Interviewer: The target is the nitrogen assimilation regulatory protein from Prosthecochloris: MSGEIILLADQDPIYQRVVYDQLNNAGYGVLTAENAEDALRQAKQFSKSIDLLLTGIVSPTKNGLHLSHEIRRLRDGIMVLYMAEYFIDILADPDLDSMPVNFLRKPFTFFELSQKIEAAMQKQQW

The starting minibinder is: SPDEAELAELVNEALEKLLEVIQNSDDEETNRISFNLARRIAKAFKAGDYEDLEEALRELEEVLNGKHPEIERLIRRAIRVIRRI

The two are predicted to dock like this:
Amino acid sequence: MSGEIILLADQDPIYQRVVYDQLNNAGYGVLTAENAEDALRQAKQFSKSIDLLLTGIVSPTKNGLHLSHEIRRLRDGIMVLYMAEYFIDILADPDLDSMPVNFLRKPFTFFELSQKIEAAMQKQQW
Amino acid sequence: SPDEAELAELVNEALEKLLEVIQNSDDEETNRISFNLARRIAKAFKAGDYEDLEEALRELEEVLNGKHPEIERLIRRAIRVIRRI
């Protein structure tokens, strides 16, 4: 078990299950959220650090970017990895101003997911 | 419109490939410039500001400087679609 904690936020329950199983089998601790409010509640109440927000939440006003902004306010220094089919809405968000921002295009393989998570965690360490 | 849908697909694919380049590069200065252009491109597309979109796409082509032909082909195709609109 790697010991890192990932907050997995996605509205699609089938897709979330697939990603959860991949992360769990890789030894990550995983918190799951089906919507932005649930993700924020978990980010507020979880007593230990959360190392990564892995988000595909598409809100009526903001994709996972609005969620990521709010979660970074709660957990300064959390790394964010976005899962998306279309990146235009993410990049156009005026609240997105930090680099590095990591993106993973849906659909992806487990290998691709693993590489992106390791890369995101690496930048946090440095 | 069919042209706007084609433009959206071309822009999205170009931006995806550019983000991969940025994530795999340790050239902080070029990465910052490229990321700022990526955001300008996305904002211009969402605003329907095709003059600024074309300008930003041409600046990105200059930054890529022949090193990423696949992205540069997408850029040139996007510019051609803009001119039809």
């Amino acid at each position: 078990m790697s010991g890192e904690i990932i907050l997995l936020a996605d509205q699609d329950p089938i897709y979330q299950r697939v990603v959860y199983d991949q992360l769990n089998n890789a030894g990550y601790g995983v918190l799951t959220a089906e919507n932005a409010e649930d993700a924020l509640r978990q980010a507020k109440q979880f007593s230990k650090s959360i190392d990564l927000l892995l988000t595909g939440i598409v809100s009526p006003t903001k994709n996972g970017l609005h969620l990521s902004h709010e979660i970074r306010r709660l957990r300064d220094g959390i790394m964010v990895l976005y899962m998306a089919e279309y990146f235009i809405d993410i990049l156009a968000d005026p609240d997105l101003d930090s680099m590095p921002v990591n993106f993973l295009r849906k659909p992806f393989t487990f290998f691709e997911l693993s590489q992106k998570i390791e890369a995101a965690m690496q930048k946090q360490q440095w | 419109s069919p042209d706007e849908a084609e433009l959206a697909e071309l822009v999205n694919e170009a931006l995806e490939k550019l983000l991969e380049v940025i994530q795999n590069s340790d050239d902080e200065e070029t990465n910052r410039i490229s990321f700022n252009l990526a955001r300008r491109i996305a904002k211009a597309f969402k605003a329907g500001d095709y003059e600024d979109l074309e300008e930003a796409l041409r600046e990105l082509e200059e930054v890529l400087n022949g090193k990423h032909p696949e992205i540069e082909r997408l850029i040139r195709r996007a510019i051609r679609v803009i001119r039809r609109i």

Designer: All structures and outcomes here are computed predictions, with no experimental check.

Interviewer: Take Ala8Val with Val11Trp, in the binder's first helix. Ala8 grazes the target's Ile88, and Val11 rests against it. Would this variant be predicted to outcompete the starting design, our baseline?

Designer: No, plausibly it would lose. Trp11 still meets Ile88, but Val8 has no lasting contact, and the binder's Asn12 slips off Ile88. The added bulk may disturb the fit, though neither mutation can be singled out.

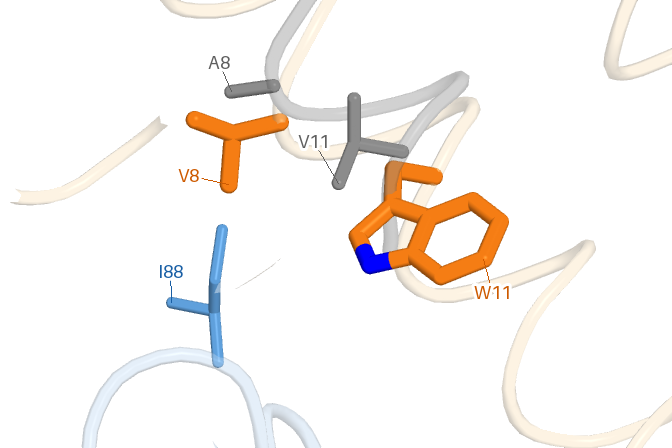
Val11Trp and Ala8Val beside the target's Ile88, with old side chains gray, new ones orange and target residues blue. In every panel, a dashed line is a polar contact in that particular model; the discussion ignores those that don't recur across predictions.

Interviewer: The binder's Leu19 touches the target's Phe87, Leu91 and Phe103. Arg39, in its second helix, hydrogen-bonds to the target backbone at Leu91, Asp93 and Leu96. Would you expect Leu19Phe with Arg39Gln to loosen the hold?

Designer: No, the predicted hold is about the same. Phe19 trades Phe103 for Met99 and Val101, while Gln39 keeps only the bond to Leu96. New packing may offset the lost bonds.

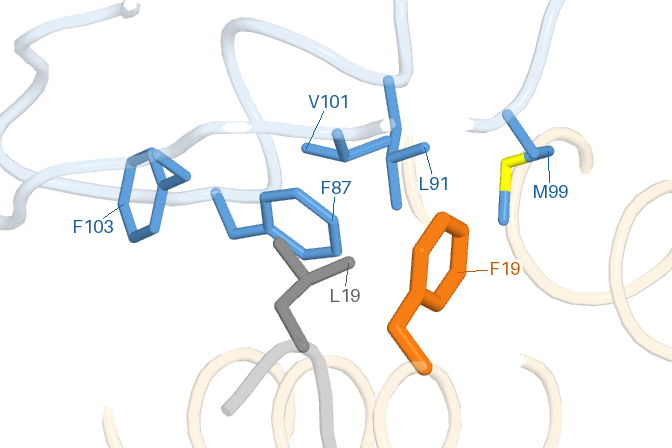
Leu19Phe with the target's Phe87, Leu91, Met99, Val101 and Phe103.

Interviewer: Now Glu20Arg, at a position with no regular target contact, plus Arg39Phe, replacing that backbone-bonding arginine. True or false: predicted binding changes very little.

Designer: False; it deteriorates sharply, and no reliable bound arrangement emerges. Unlike glutamine, phenylalanine has no side-chain hydrogen-bond donor for the target's backbone. That is a plausible cause, but Arg20 could contribute.

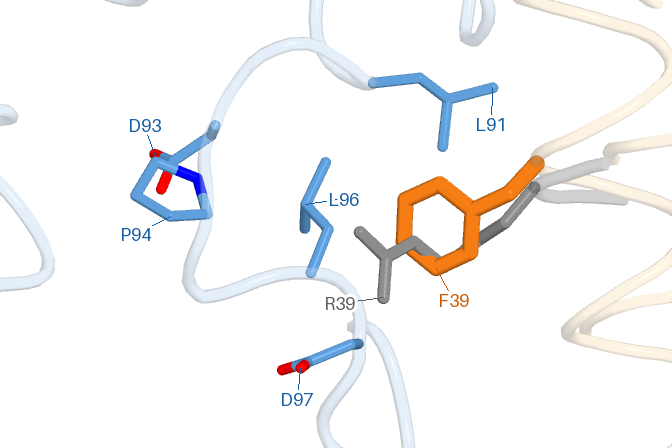
Arg39Phe with the target's Leu91, Asp93 and Leu96.

Interviewer: Glu13, in the binder's first helix, has no consistent partner on the target. How would Glu13Asp change the modelled interaction?

Designer: It likely wouldn't. Asp13 forms a salt bridge with the target's Arg105, but the binder's Asn12 and Arg39 each lose some packing. An exposed ion pair may add little because water competes for both charges.

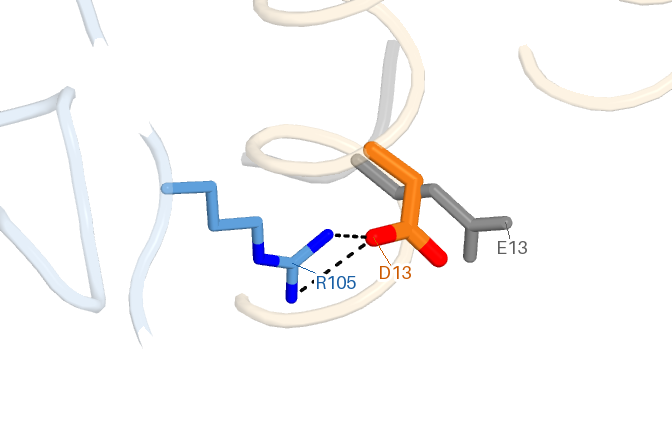
Glu13Asp with the target's Arg105.

Interviewer: Consider Arg39Phe with Lys43Ser, replacing the backbone-bonding arginine and a lysine that lies against the target's Ala92. Would ordering this give me a better binder, going by the predictions?

Designer: No, a far worse one, with no dependable placement on the target. Both variants containing Phe39 fare badly, which casts suspicion on it, although it never appears alone.

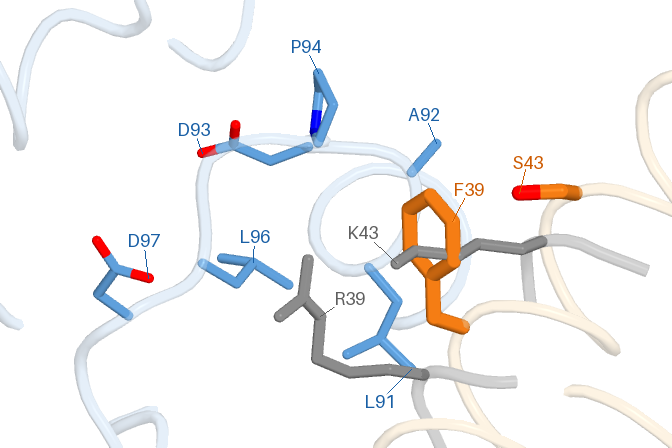
Arg39Phe and Lys43Ser with the target's Leu91, Ala92, Asp93 and Leu96.

Interviewer: In the second helix, Ala42 nestles against the target's Ile88, Leu91 and Ala92. Lys46 touches Ile88 and Ala92 and forms a salt bridge with Asp89. Would Ala42Leu with Lys46Phe be expected to outcompete the baseline?

Designer: No, plausibly it would lose badly. The complex is too uncertain to read contacts from. Leucine may overfill the space alanine occupies, and phenylalanine cannot form the salt bridge.

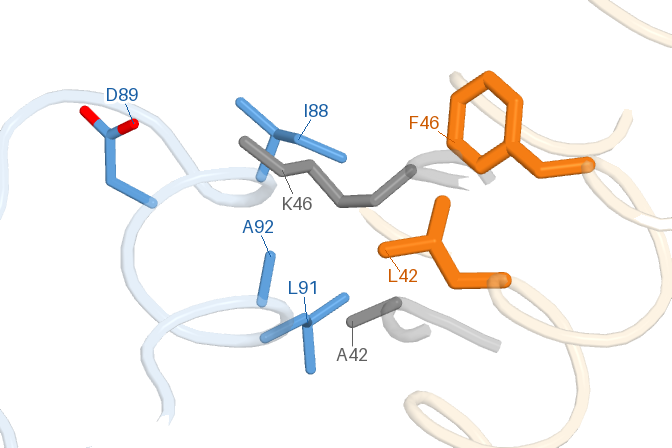
Ala42Leu and Lys46Phe with the target's Ile88, Asp89, Leu91 and Ala92.

Interviewer: The binder's Ala38 only brushes the target's Leu91. Would you expect Ala38Phe to loosen the hold?

Designer: Yes, the predicted hold loosens greatly, leaving no convincing docked structure. A light contact need not mean spare room: the ring probably crowds either the target or the binder's own helices.

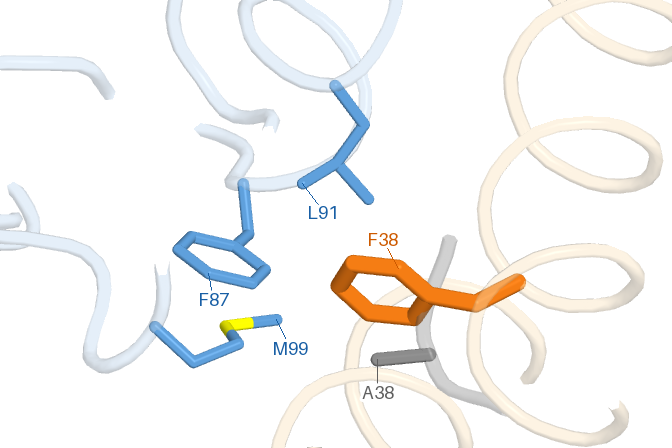
Ala38Phe with the target's Phe87, Leu91 and Met99.

Interviewer: The binder's Asn31 makes no persistent target contact, and Lys43 leans on the target's Ala92. True or false: Asn31His with Lys43Arg changes computed binding very little.

Designer: True. His31 also stays out of the interface, and Arg43 keeps the Ala92 contact. One long, positive side chain seems to serve as well as another there.

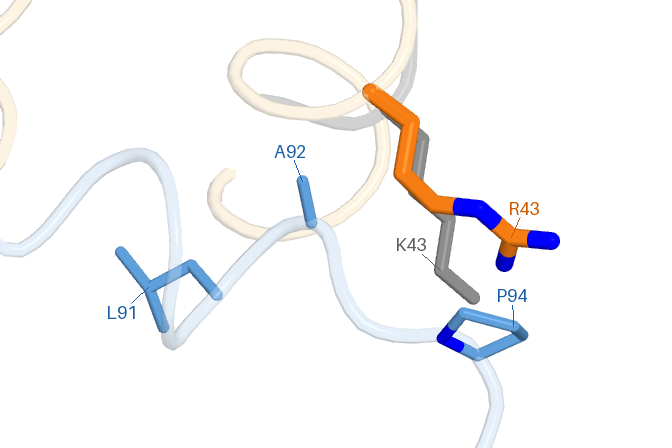
Lys43Arg with the target's Leu91, Ala92 and Pro94.

Interviewer: Phe35, in the second helix, sits against the target's Leu91. How would Phe35Trp with Lys43Ala, which shortens the side chain on Ala92, change the predicted interaction?

Designer: It likely wouldn't. Trp35 spreads over Leu91, Leu96 and Val101, while Ala43 hardly reaches Ala92. A gain and a loss could be cancelling, or both could be unimportant.

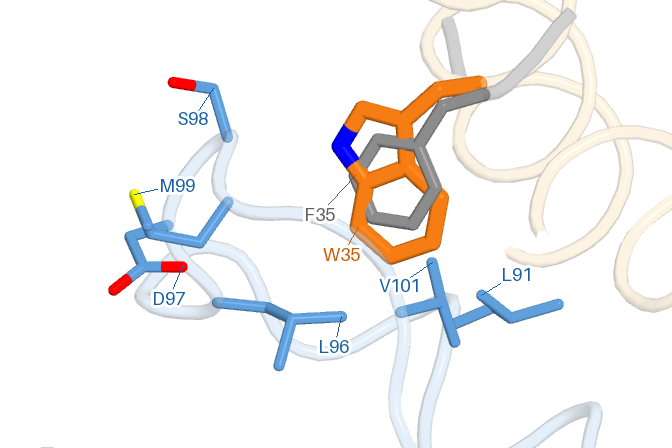
Phe35Trp with the target's Leu91, Leu96, Met99 and Val101.

Interviewer: Ala42Tyr alone replaces the alanine tucked against the target's Ile88, Leu91 and Ala92. Would ordering it get me a better predicted binder?

Designer: No, a worse one, and its position on the target is uncertain. This single mutation suggests that the helix approaches too closely here to accommodate a ring.

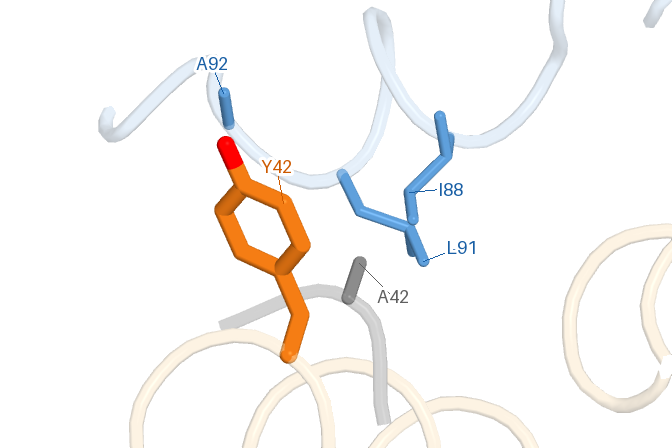
Ala42Tyr with the target's Ile88, Leu91 and Ala92.

Interviewer: What about Phe35Trp by itself, enlarging the ring that meets the target's Leu91? Would it be predicted to outcompete the baseline?

Designer: Plausibly not; they look evenly matched. Trp35 keeps Leu91 and now reaches Met99, Phe103 and Trp126. Its partners differ from those in the Lys43Ala variant, so it may have room without one snug fit.

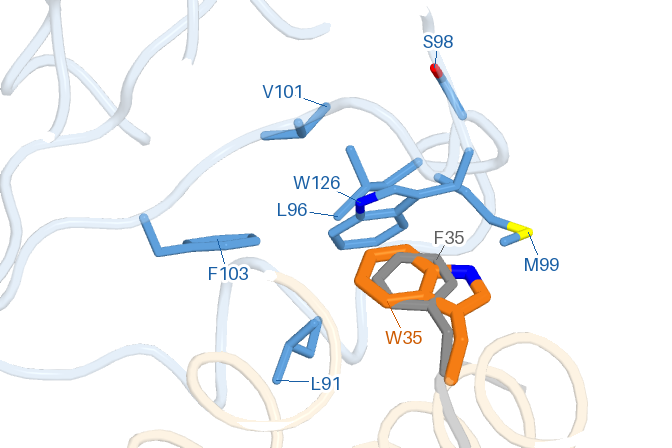
Phe35Trp with the target's Leu91, Met99, Phe103 and Trp126.

Interviewer: Phe35Ser removes the ring on the target's Leu91, and Ala42Ile enlarges the residue facing Ile88, Leu91 and Ala92. Would you expect the pair to loosen the hold?

Designer: Yes, drastically in the prediction, which yields no trustworthy complex. Losing hydrophobic cover at 35 may matter, and every variant with a larger residue at 42 has fared worse, consistent with crowding.

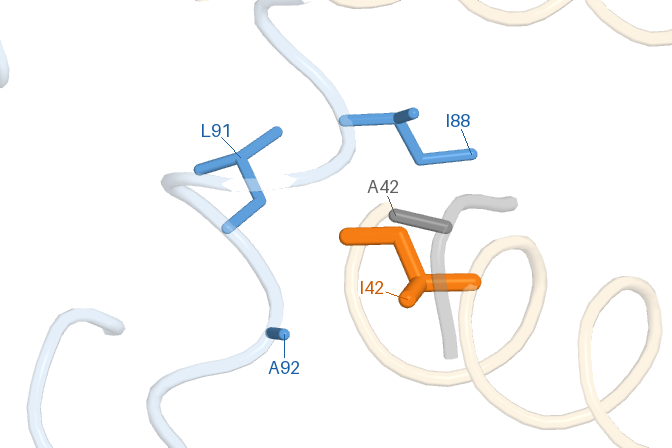
Ala42Ile with the target's Ile88, Leu91 and Ala92.

Interviewer: The binder's Glu9 hydrogen-bonds to the target's Tyr86. True or false: Glu9Gln changes predicted binding very little.

Designer: True. Gln9 holds no stable contact with the target, so the original bond apparently contributes little. The starting design remains the baseline.

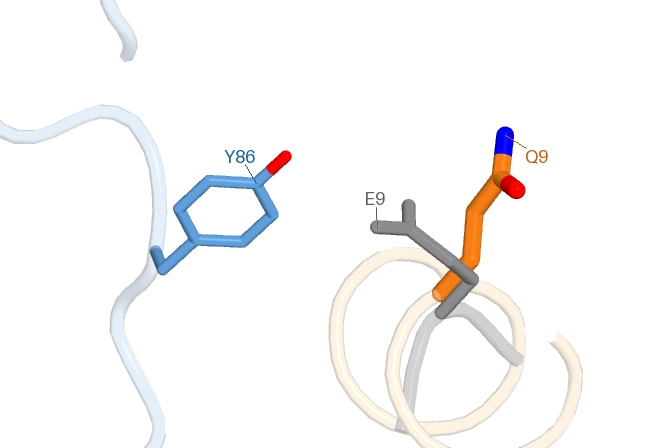
Glu9Gln with the target's Tyr86.

Interviewer: Now Ala8Leu with Phe35Trp. The alanine skims the target's Ile88, and the phenylalanine meets Leu91. How would they change the modelled interaction?

Designer: They would strengthen it, and both join the baseline. Leu8 reaches the target's Tyr86, and Trp35 covers Leu91, Leu96 and Met99. The binder's Asn12 gains a hydrogen bond to the Ile88 backbone, and Glu9 pairs with the target's Arg105. Since Trp35 alone makes little difference, Leu8 probably matters, perhaps by extending the hydrophobic contact, though it may need the tryptophan too.

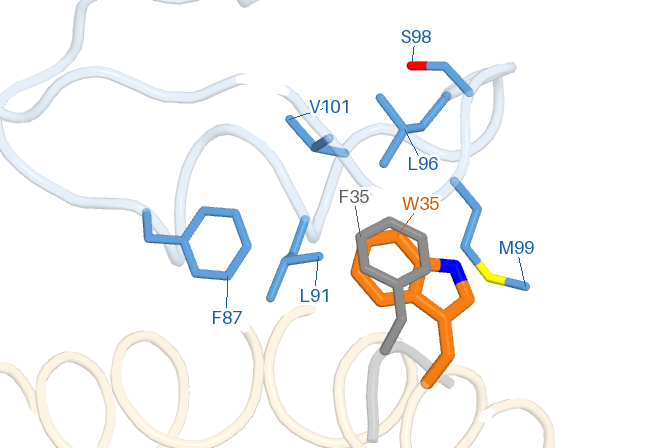
Phe35Trp with the target's Leu91, Leu96 and Met99.

Interviewer: In this baseline, Val11 touches the target's Ile88, while Asn12 lies on Tyr86 and hydrogen-bonds to the backbone of Phe87 and Ile88. Would ordering Val11Met with Asn12Phe give me a better binder, as predicted?

Designer: No, a much worse one. Met11 makes only glancing contact with Ile88. Phe12 lies against Tyr86, Phe87 and Arg105 but cannot make asparagine's hydrogen bonds. Covering backbone groups without satisfying them is often costly, which may explain this, though Met11 could share the blame.

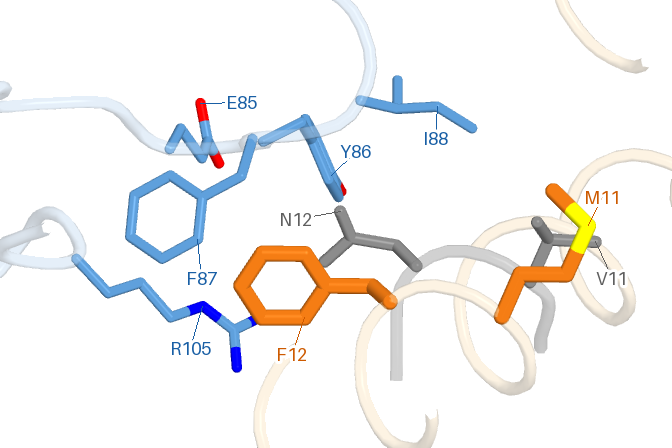
Asn12Phe and Val11Met with the target's Tyr86, Phe87, Ile88 and Arg105.

Interviewer: Take Val11Ile with Glu16Ile. The valine contacts the target's Ile88; the glutamate touches Phe87 and forms a salt bridge with Arg105. Would this variant be expected to outcompete the baseline?

Designer: Yes, plausibly it would, and both mutations carry forward. Ile11 only grazes Ile88, while Ile16 lies against Phe87, Phe103 and Arg105. The binder's Asn12 also bonds to the target's Glu85 backbone. A hydrophobic side chain may suit those two rings better than a charge does, but the mutations' effects aren't separated.

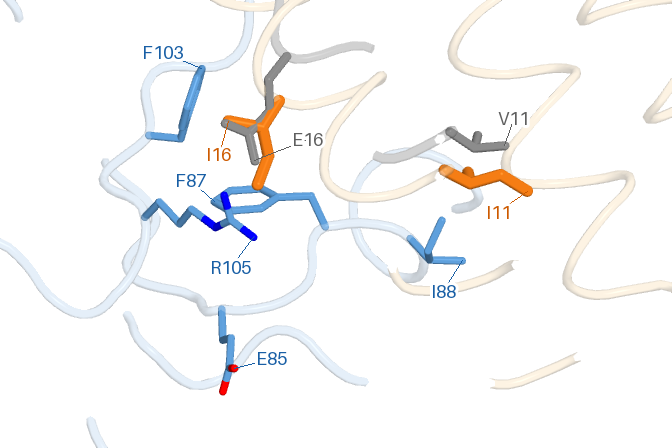
Glu16Ile and Val11Ile with the target's Phe87, Ile88, Phe103 and Arg105.

Interviewer: With Ile16 on that patch, the binder's Gln23 lightly touches the target's Asn102, Phe103 and Lys116. Would you expect Ile16Leu with Gln23Glu to loosen the hold?

Designer: No, the computed hold is essentially unchanged, so the baseline stays. Leu16 keeps both phenylalanines but leaves Arg105, and Glu23 settles against Pro100. Either hydrophobic isomer seems able to cover the rings.

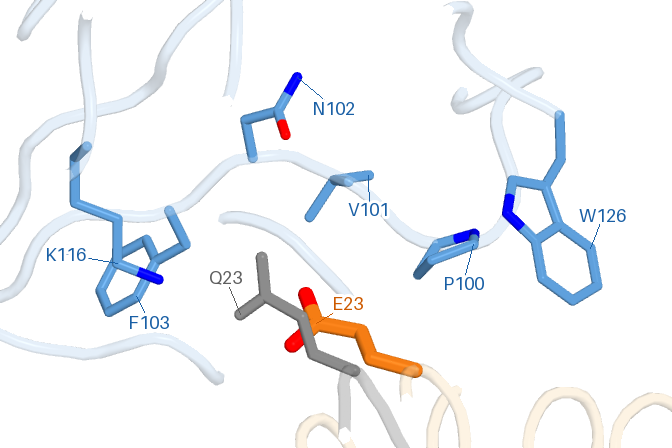
Gln23Glu with the target's Pro100, Asn102, Phe103 and Lys116.

Interviewer: The baseline's Leu19 rests on the target's Leu91 and Phe103. True or false: Leu19Asn changes predicted binding very little.

Designer: False; it improves, and Asn19 enters the baseline. It touches the target's Phe87 and hydrogen-bonds to the backbone of Val101. Leucine and phenylalanine can pack here, but the amide probably adds something by satisfying a backbone group beside the hydrophobic patch.

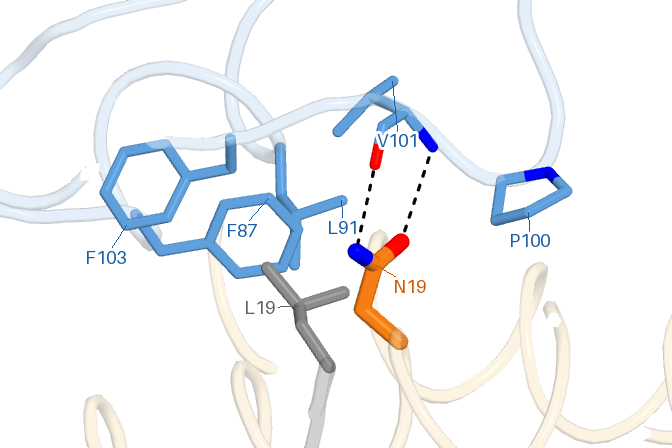
Leu19Asn with the target's Phe87, Leu91, Val101 and Phe103.

Interviewer: The binder's Asn12 still touches the target's Tyr86 and bonds to the Phe87 and Ile88 backbone, and Ile22 contacts Pro100. How would Asn12Val with Ile22Arg change the modelled interaction?

Designer: They would weaken it severely, with no credible bound structure. Valine, like phenylalanine, cannot supply those side-chain hydrogen bonds, and arginine may suit the nonpolar proline poorly. Either could be responsible.

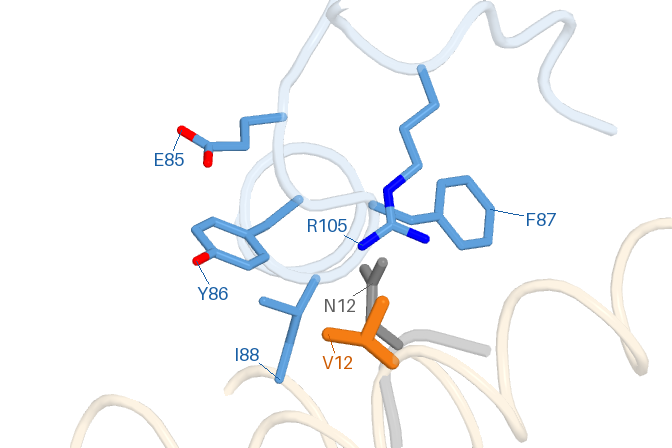
Asn12Val with the target's Tyr86, Phe87 and Ile88.

Interviewer: Which design comes out best overall?

Designer: The one carrying Ala8Leu, Val11Ile, Glu16Ile, Leu19Asn and Phe35Trp. It is predicted to bind far better than the start, with a confidently modelled interface. Its sequence is: SPDEAELLELINEALIKLNEVIQNSDDEETNRISWNLARRIAKAFKAGDYEDLEEALRELEEVLNGKHPEIERLIRRAIRVIRRI

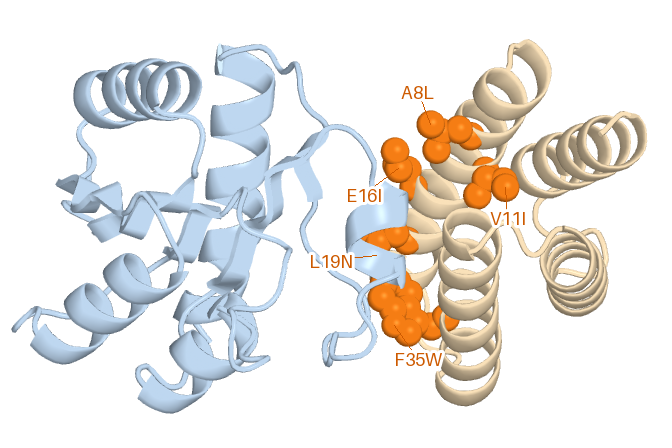
The whole final complex, with the target pale blue, the binder pale orange and side chains that differ from the start as orange spheres.

Interviewer: So what does this target want from a binder?

Designer: The predictions favor hydrophobic cover along the target's stretch from Tyr86 to Phe103. The binder's Leu8 meets Tyr86 and Ile88, Leu15 meets Phe87 and Leu91, and Phe45 meets Ile88. Isoleucine or leucine at 16 covers Phe87 and Phe103, and an aromatic residue at 35 covers Leu91.

They also favor polar side chains that reach the target's backbone: Asn12 for Phe87 and Ile88, Asn19 and Gln23 for Val101, and Arg39 for Leu91, Asp93 and Leu96. The binder's Lys46 pairs with the target's Asp89, while positions 9, 13, 31 and 43 appear tolerant of the mutations tried.

Above all, they favor keeping alanine at 38 and 42, where space seems tight. Avoid bulk there, and avoid hydrophobic replacements at 12 and 39, bearing in mind that the evidence at those two positions comes from paired mutations.